The target was a bacterial protein containing a DUF4256 domain. The nanobody's site on it was a mostly helical surface, bordered by strands and the N-terminal loop, where hydrophobic side chains lay among numerous glutamates.

Target sequence: MSILSHEETTELLNTLEARFITHPERHADTAWPDVLKRLQADERKLVVLAEMERTGGEPDVIQLPDGDLTFCDCSSETPSGRRSLCYDEQALAARKKNKPDGSAVALAEEIGIELLDEATYRHLQTLGTFDLKTSSWILTPEAIRQKGGALFCDRRYDHIFVYHNGADSYYAARGFRGMFIL

Starting nanobody: EVQLLESGGGEVQPGGSLRLSCAASGFTGGIRAMSWYRQAPGKQREWVSIIVGLGYTFYAESVKGRFTISRDNAKNTLYLQMSSLRAEDTAVYYCARGKRANVFVTGEDDFYWGQGTLVTVKP

The two are predicted to dock like this:
């Protein structure tokens, strides 16, 4: 049973293919027909990709250093539909004033994607230039989160920065990037 | 710790109906993405249905049109409404919650499981 119409599916796949072809540096030796076959084998992936696209993620295929293929948010700036979020639901629940509408971890779980860890974020930044004006929450180590903090990344002065804030903080220019394994 | 508790199983005649429930706890937020599996005697556990975080539902071909998955986030409860039951639906039914948001990878070790509830459809 298809959740997307035939027309919606065709438009999504055409968009993903065009993006894939435009950015060969992201995909190593992967061919689009192999990607397409995997997407057609599990229509749930198309629903996730449609939502990633709708929220401004511009997802594309990234091969991780361990060889796994992923779809990863490759918009030049942090996805526009994924900003103004605190880090996770615990931080959201603990906030008494000026609560944002949600959290990055919760929205990622709702969509069906995972936040990038630091290694994956740095890998993405070897494949292009991202987050020049925005910043992205990344998966935060428990030792830091237990103390109330969370990590985010951006690119400034052509260098990648990993920095911190309170997990309950949020800003219009901060969102998150996510991925799922293909 | 995540805990899943199924209920609603029982014995039913062919063509009958049952409604299974799965009470979920031990996590922050709603129940989001969760699924049903079943295991007939002597067979491997097989996927039945999933409701994803966005609310879309998917079904195994063998149960399409007969089973309906739903959730109540306020009660942290997952449901499976089964109708037009057949002898081949006899199985222990389990609810499952993924340990990761990305559930497209294989491996049953990637889920928290309930204890199961037995559904028996008499020939």

All structures were predicted, and every change in binding was computed from them rather than measured. Numbering runs sequentially along each chain and follows no antibody scheme.

In the starting complex, CDR1 faced target E109, while CDR2 stretched from target I3 across the E43–E51 helix to E110 and I111. CDR3 reached both that helix and the target's strand residues E114 and F180. Each variant was compared with its parent, the best design up to that point.

The first variant, R32→G/F104→V, ranked far below the starting design. In CDR1, R32 had formed a salt bridge with target E109, and in CDR3, F104 had nestled among target R44, K45, V48 and F180. The variant could not be placed reliably on the target. Losing a charge pair and shrinking an aromatic anchor were both plausible costs, but their shares could not be separated.

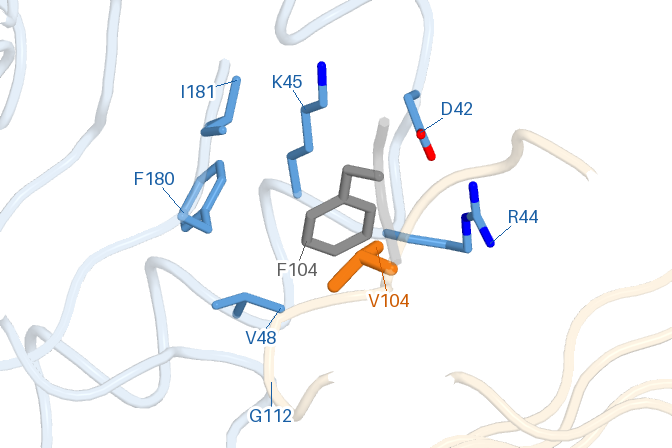
F104→V overlaid on the parent's pose near target R44, K45, V48 and F180, with the old side chain gray, the new one orange and target residues blue. Each close-up shows one of several predicted models, with close polar atoms joined by dashes; a bond that most other predictions lack is treated as absent in the text.

Y56→W, in CDR2, scored about level with the parent. The tyrosine had rested against target I3 and V47, and the tryptophan kept V47 while trading I3 for S2. Elsewhere, binder G30 gained a backbone hydrogen bond to target E109, and binder N102 lost its packing against target E114. Either aromatic seemed able to cover this patch.

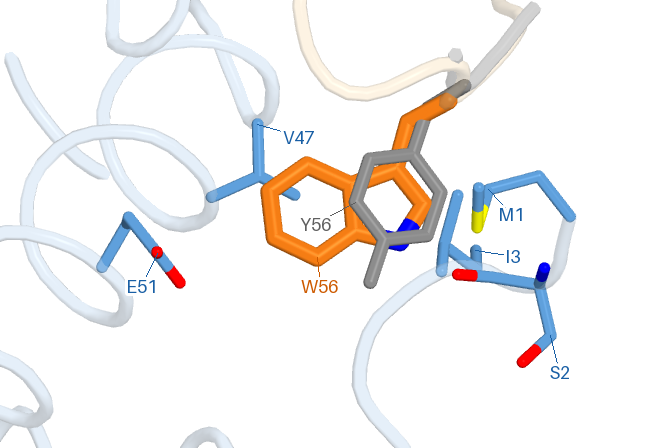
Y56→W beside target S2, I3 and V47.

At the same position, Y56→I was predicted to weaken binding. The tyrosine's contacts with target I3 and V47 gave way to an uncertain binding arrangement. Since tryptophan had been tolerated, a broad ring probably supplied something that a smaller, branched hydrophobe could not.

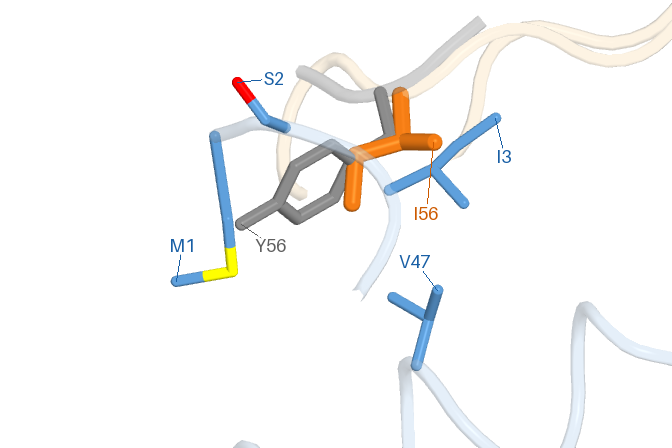
Y56→I with target M1, S2, I3 and V47.

The CDR1 replacement G29→N came out ahead in the prediction and was carried forward. The glycine had only grazed target E89, whereas the asparagine lay against target V105. Adding a small polar side chain may have let the loop reach surface that glycine left unused.

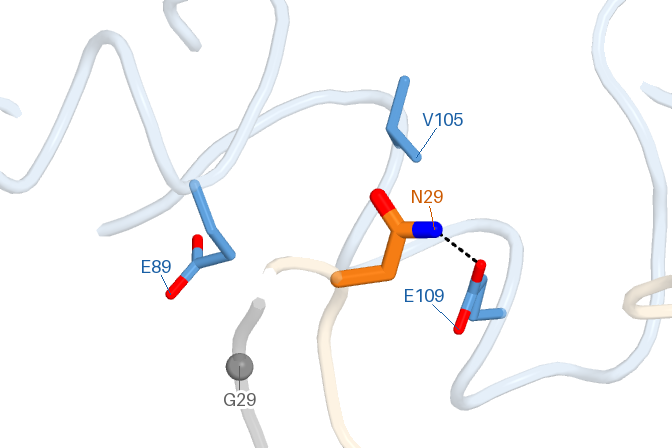
G29→N near target E89, V105 and E109, with the old binder overlaid on the new pose.

G30→I/R100→H ranked lower than this new parent. In CDR1, G30 had brushed target E89, A106 and E109, and isoleucine found no lasting contact. In CDR3, R100 had packed against target E114 and formed a salt bridge with it, but the shorter, mostly neutral histidine scarcely reached it. The lost charge pair was a likely cost, although neither replacement was tested alone.

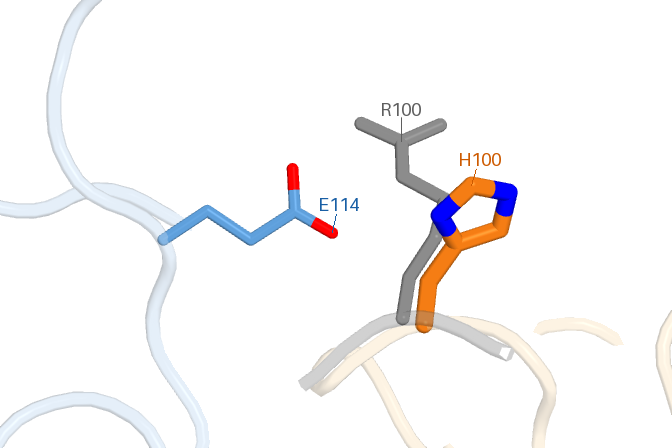
R100→H opposite target E114.

V52→L, in CDR2, scored far above the parent and took its place. Valine had made no consistent contact with the target, while leucine, one carbon longer, packed against target R44. Binder N102 also picked up packing with target F180, though binder V103 lost a backbone hydrogen bond to target R44. An arginine's aliphatic stem offers a useful surface for a hydrophobe, and the extra reach may have improved the local fit.

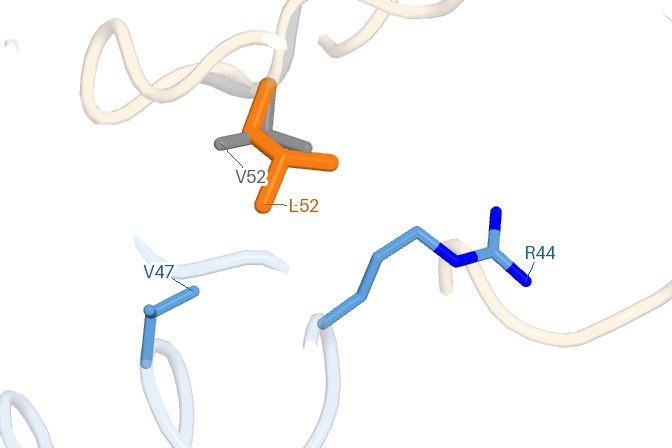
V52→L next to target R44 and V47.

One residue along, G53→P ranked far worse. Glycine had only skimmed target E110, and proline packed against it, but the neighbouring binder L54 lost both its backbone-to-backbone hydrogen bond with E110 and its contact with target I111. Binder N102 also left target F180, while binder V103 regained its bond to target R44. Proline's constrained backbone probably pulled CDR2 out of register.

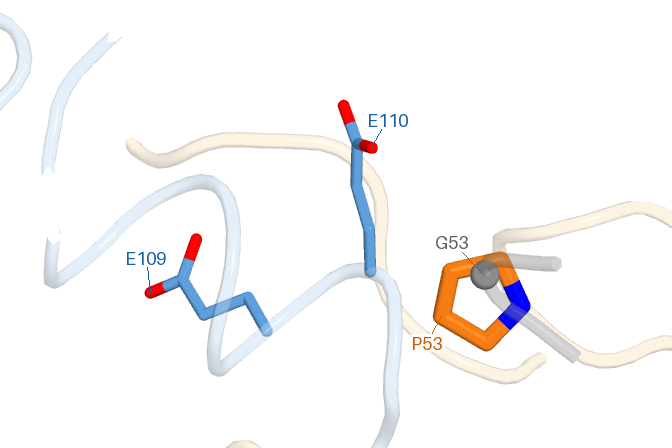
G53→P beside target E109 and E110.

With I50→E, also in CDR2, predicted binding was essentially unchanged, and the parent was kept. A marginal contact with target R44 became a salt bridge, and the backbone of binder V103 hydrogen-bonded to the same arginine. The cost of stripping water from the carboxylate may have cancelled the benefit of pairing it.

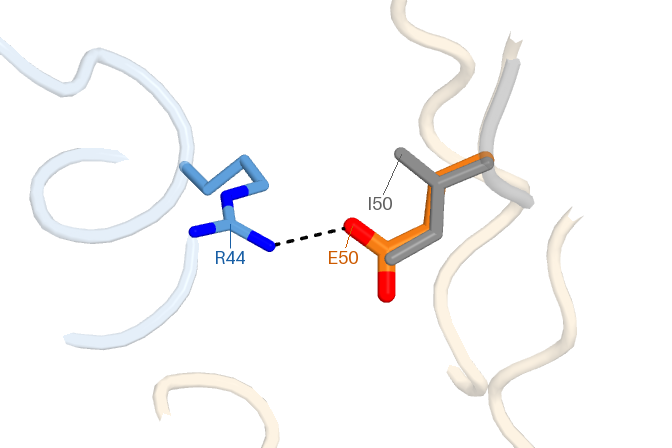
I50→E facing target R44.

G53→Y came out far behind in the prediction. Like proline, tyrosine pressed against target E110 where glycine had hardly touched, and binder L54 again lost its backbone bond to E110 and its packing with target I111. Binder L52 also parted from target R44. That two such different residues caused the same disruption suggested a need for glycine's small size or backbone freedom.

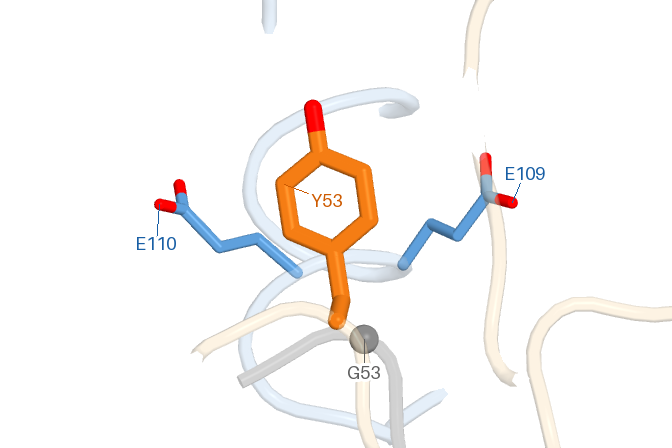
G53→Y alongside target E109 and E110.

G53→N/F104→Y scored far below the parent. No dependable pose emerged to show what became of the light contact between G53 and target E110, or of the pocket around F104. The earlier results at position 53 made asparagine suspect, but a hydroxyl near target V48 and F180 could also have been costly to bury.

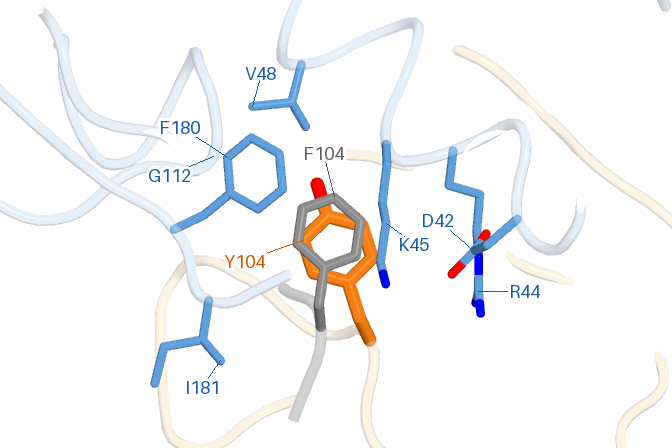
F104→Y among target R44, K45, V48 and F180.

The CDR2 replacement F58→I was predicted to weaken binding greatly. Phenylalanine had spanned target I3, E43, R44 and V47. Isoleucine held on to all but V47, which binder L52 now contacted instead. That was a modest change in contacts for so large a drop, so the flat ring probably fitted this surface more closely than a branched chain could.

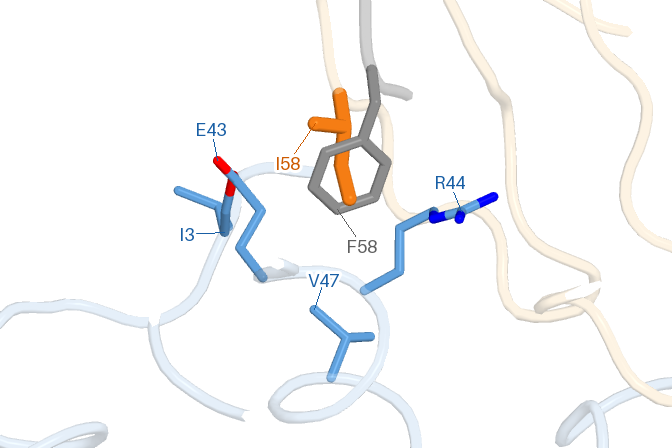
F58→I with target I3, E43, R44 and V47.

N29→S/G53→P ranked far lower than the parent. There, N29 had packed against target E109, which the shorter serine only brushed. Proline again leaned on target E110, binder L54 again lost its backbone bond to E110 and its contact with target I111, and binder F58 came away from target I3. Proline alone had already produced a large drop, so the serine's effect remained unknown.

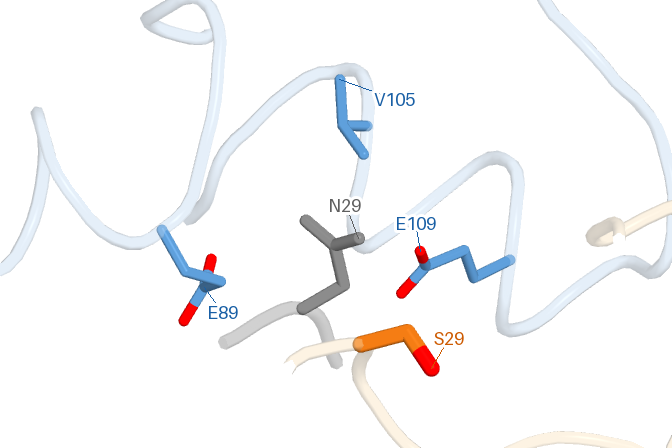
N29→S near target E89, V105 and E109.

The adjacent CDR2 replacements L54→Y/G55→H fell far behind in the prediction. L54 had sat among target E51, E110 and I111 with its backbone bonded to E110, and G55 had lightly touched target M1. The variant had no trustworthy placement. Two bulky rings may have overcrowded this turn, though either might have been responsible.

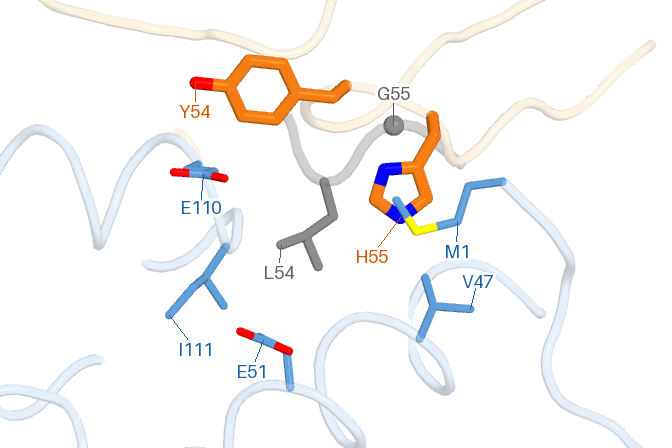
L54→Y/G55→H overlaid on the parent's pose, near target M1, E51, E110 and I111.

In CDR1, G30→F/I31→K ranked about even with the parent and was not kept. The backbone of G30 had bonded to target E109, and that of I31 to the backbone of target E110. Phenylalanine made no persistent contact, lysine only skimmed the two glutamates, and binder L52 lost its packing with target R44. The contacts did not explain why these losses cost so little.

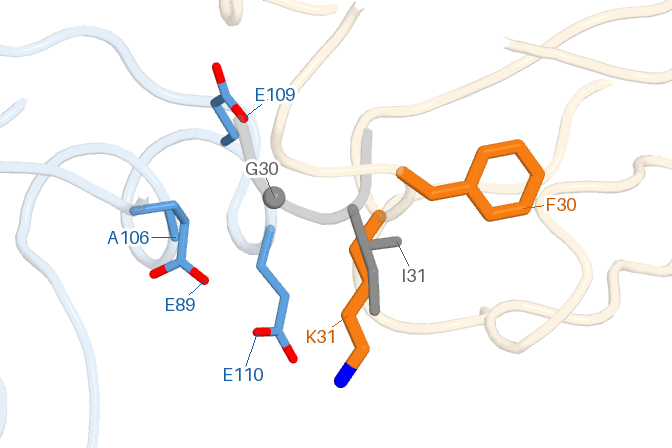
G30→F/I31→K beside target E89, A106, E109 and E110.

G30→F on its own left the ranking much the same. The backbone bond to target E109 disappeared again and the ring found no steady partner, while binder R32 and L52 stopped packing against target E109 and R44, respectively. Comparison with the previous variant implied that K31 had made little difference beside F30. Both results also suggested that the benefit of L52 went beyond its contact with target R44.

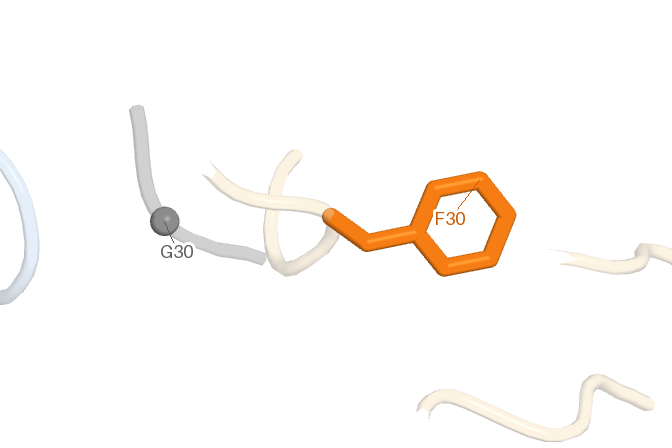
G30→F with the old binder overlaid on the new pose and no target residue close enough to draw.

F58→V/V103→I scored below the parent. Valine at position 58 kept target E43 and R44 but gave up the hydrophobic I3 and V47. In CDR3, I103 added a faint contact with target V48 to those V103 had made with R44 and G112. Binder L52 now reached target V47, and binder Y56 packed against and hydrogen-bonded to target E43. The missing ring was the likelier cause, given F58→I, although this pair did not isolate it.

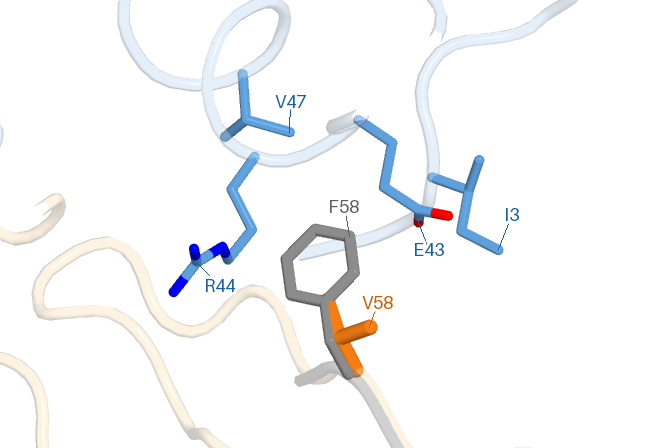
F58→V amid target I3, E43, R44 and V47.

R97→K, at the base of CDR3, made no appreciable difference to predicted binding and was not carried forward. The arginine had hardly reached target E109, whereas the lysine formed a salt bridge with it. Binder R32 meanwhile lost its own bridge to E109 and gained packing against target E110. One cation had apparently substituted for another at the same glutamate.

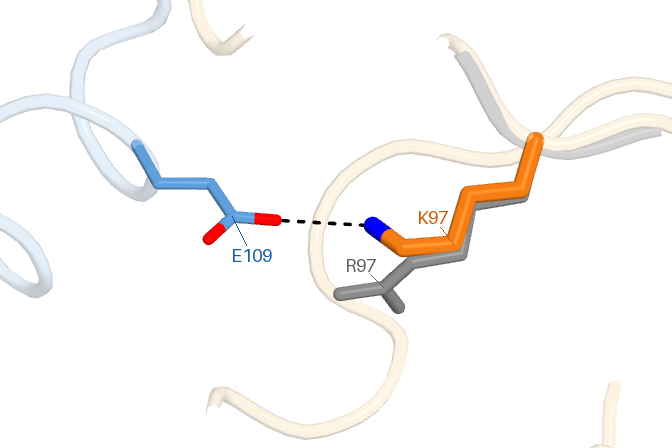
R97→K opposite target E109.

I31→K/N102→S was predicted to strengthen binding, and both replacements were kept. In CDR1, the backbone bond from I31 to target E110 gave way to packing by K31, which brought a positive charge to an acidic patch. In CDR3, N102 had lain against target E114 and F180, while the smaller serine left F180, stayed against E114 and added a backbone hydrogen bond to it. Binder A101 also gained packing with target E114, and binder N29 settled against target A106 and bonded to its backbone. The earlier neutral result for K31 pointed toward the serine, but it had been obtained beside F30, so the credit stayed with the pair.

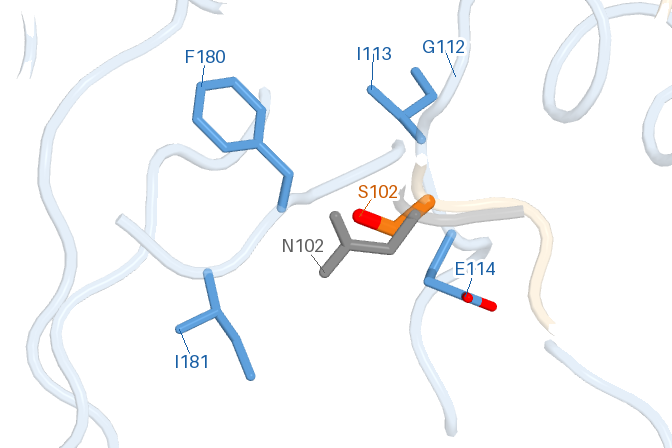
N102→S near target G112, I113, E114 and F180.

The best design overall carried G29→N/I31→K/V52→L/N102→S. It ranked far higher than the starting nanobody, and its interface was predicted with confidence.

Final sequence: EVQLLESGGGEVQPGGSLRLSCAASGFTNGKRAMSWYRQAPGKQREWVSIILGLGYTFYAESVKGRFTISRDNAKNTLYLQMSSLRAEDTAVYYCARGKRASVFVTGEDDFYWGQGTLVTVKP

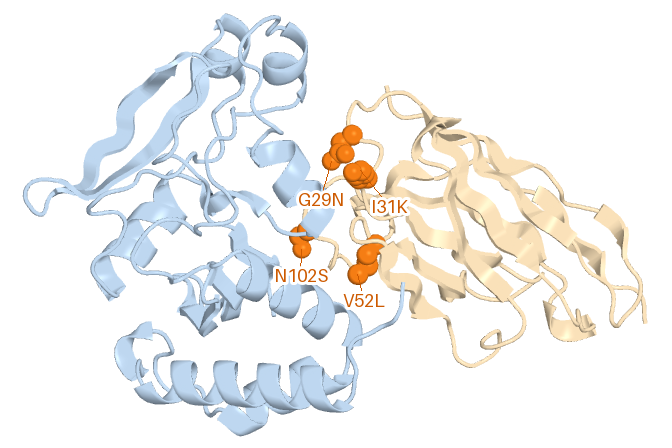
The final complex, with the target pale blue, the binder pale orange and the side chains that differ from the start as orange spheres.

For this target, the predictions favored a hydrophobic centre built from binder L54 against target E51, E110 and I111, an aromatic at position 56 over target V47, and F58 across target I3, E43, R44 and V47. Leucine was much preferred to valine at binder position 52. Binder F104 filled the pocket by target V48 and F180, though it was only ever replaced alongside another residue.

Around that centre, the favored design met the acidic surface with basic and small polar residues: binder R32 and N29 at target E109, binder K31 at target E110, and binder R100 and S102 at target E114. New salt bridges from binder positions 50 and 97 brought no predicted gain. The changes to avoid were branched aliphatic residues at binder positions 56 and 58, added bulk at 54 and 55 together, and replacement of G53, which appeared to let the L54 backbone keep its hydrogen bond to target E110.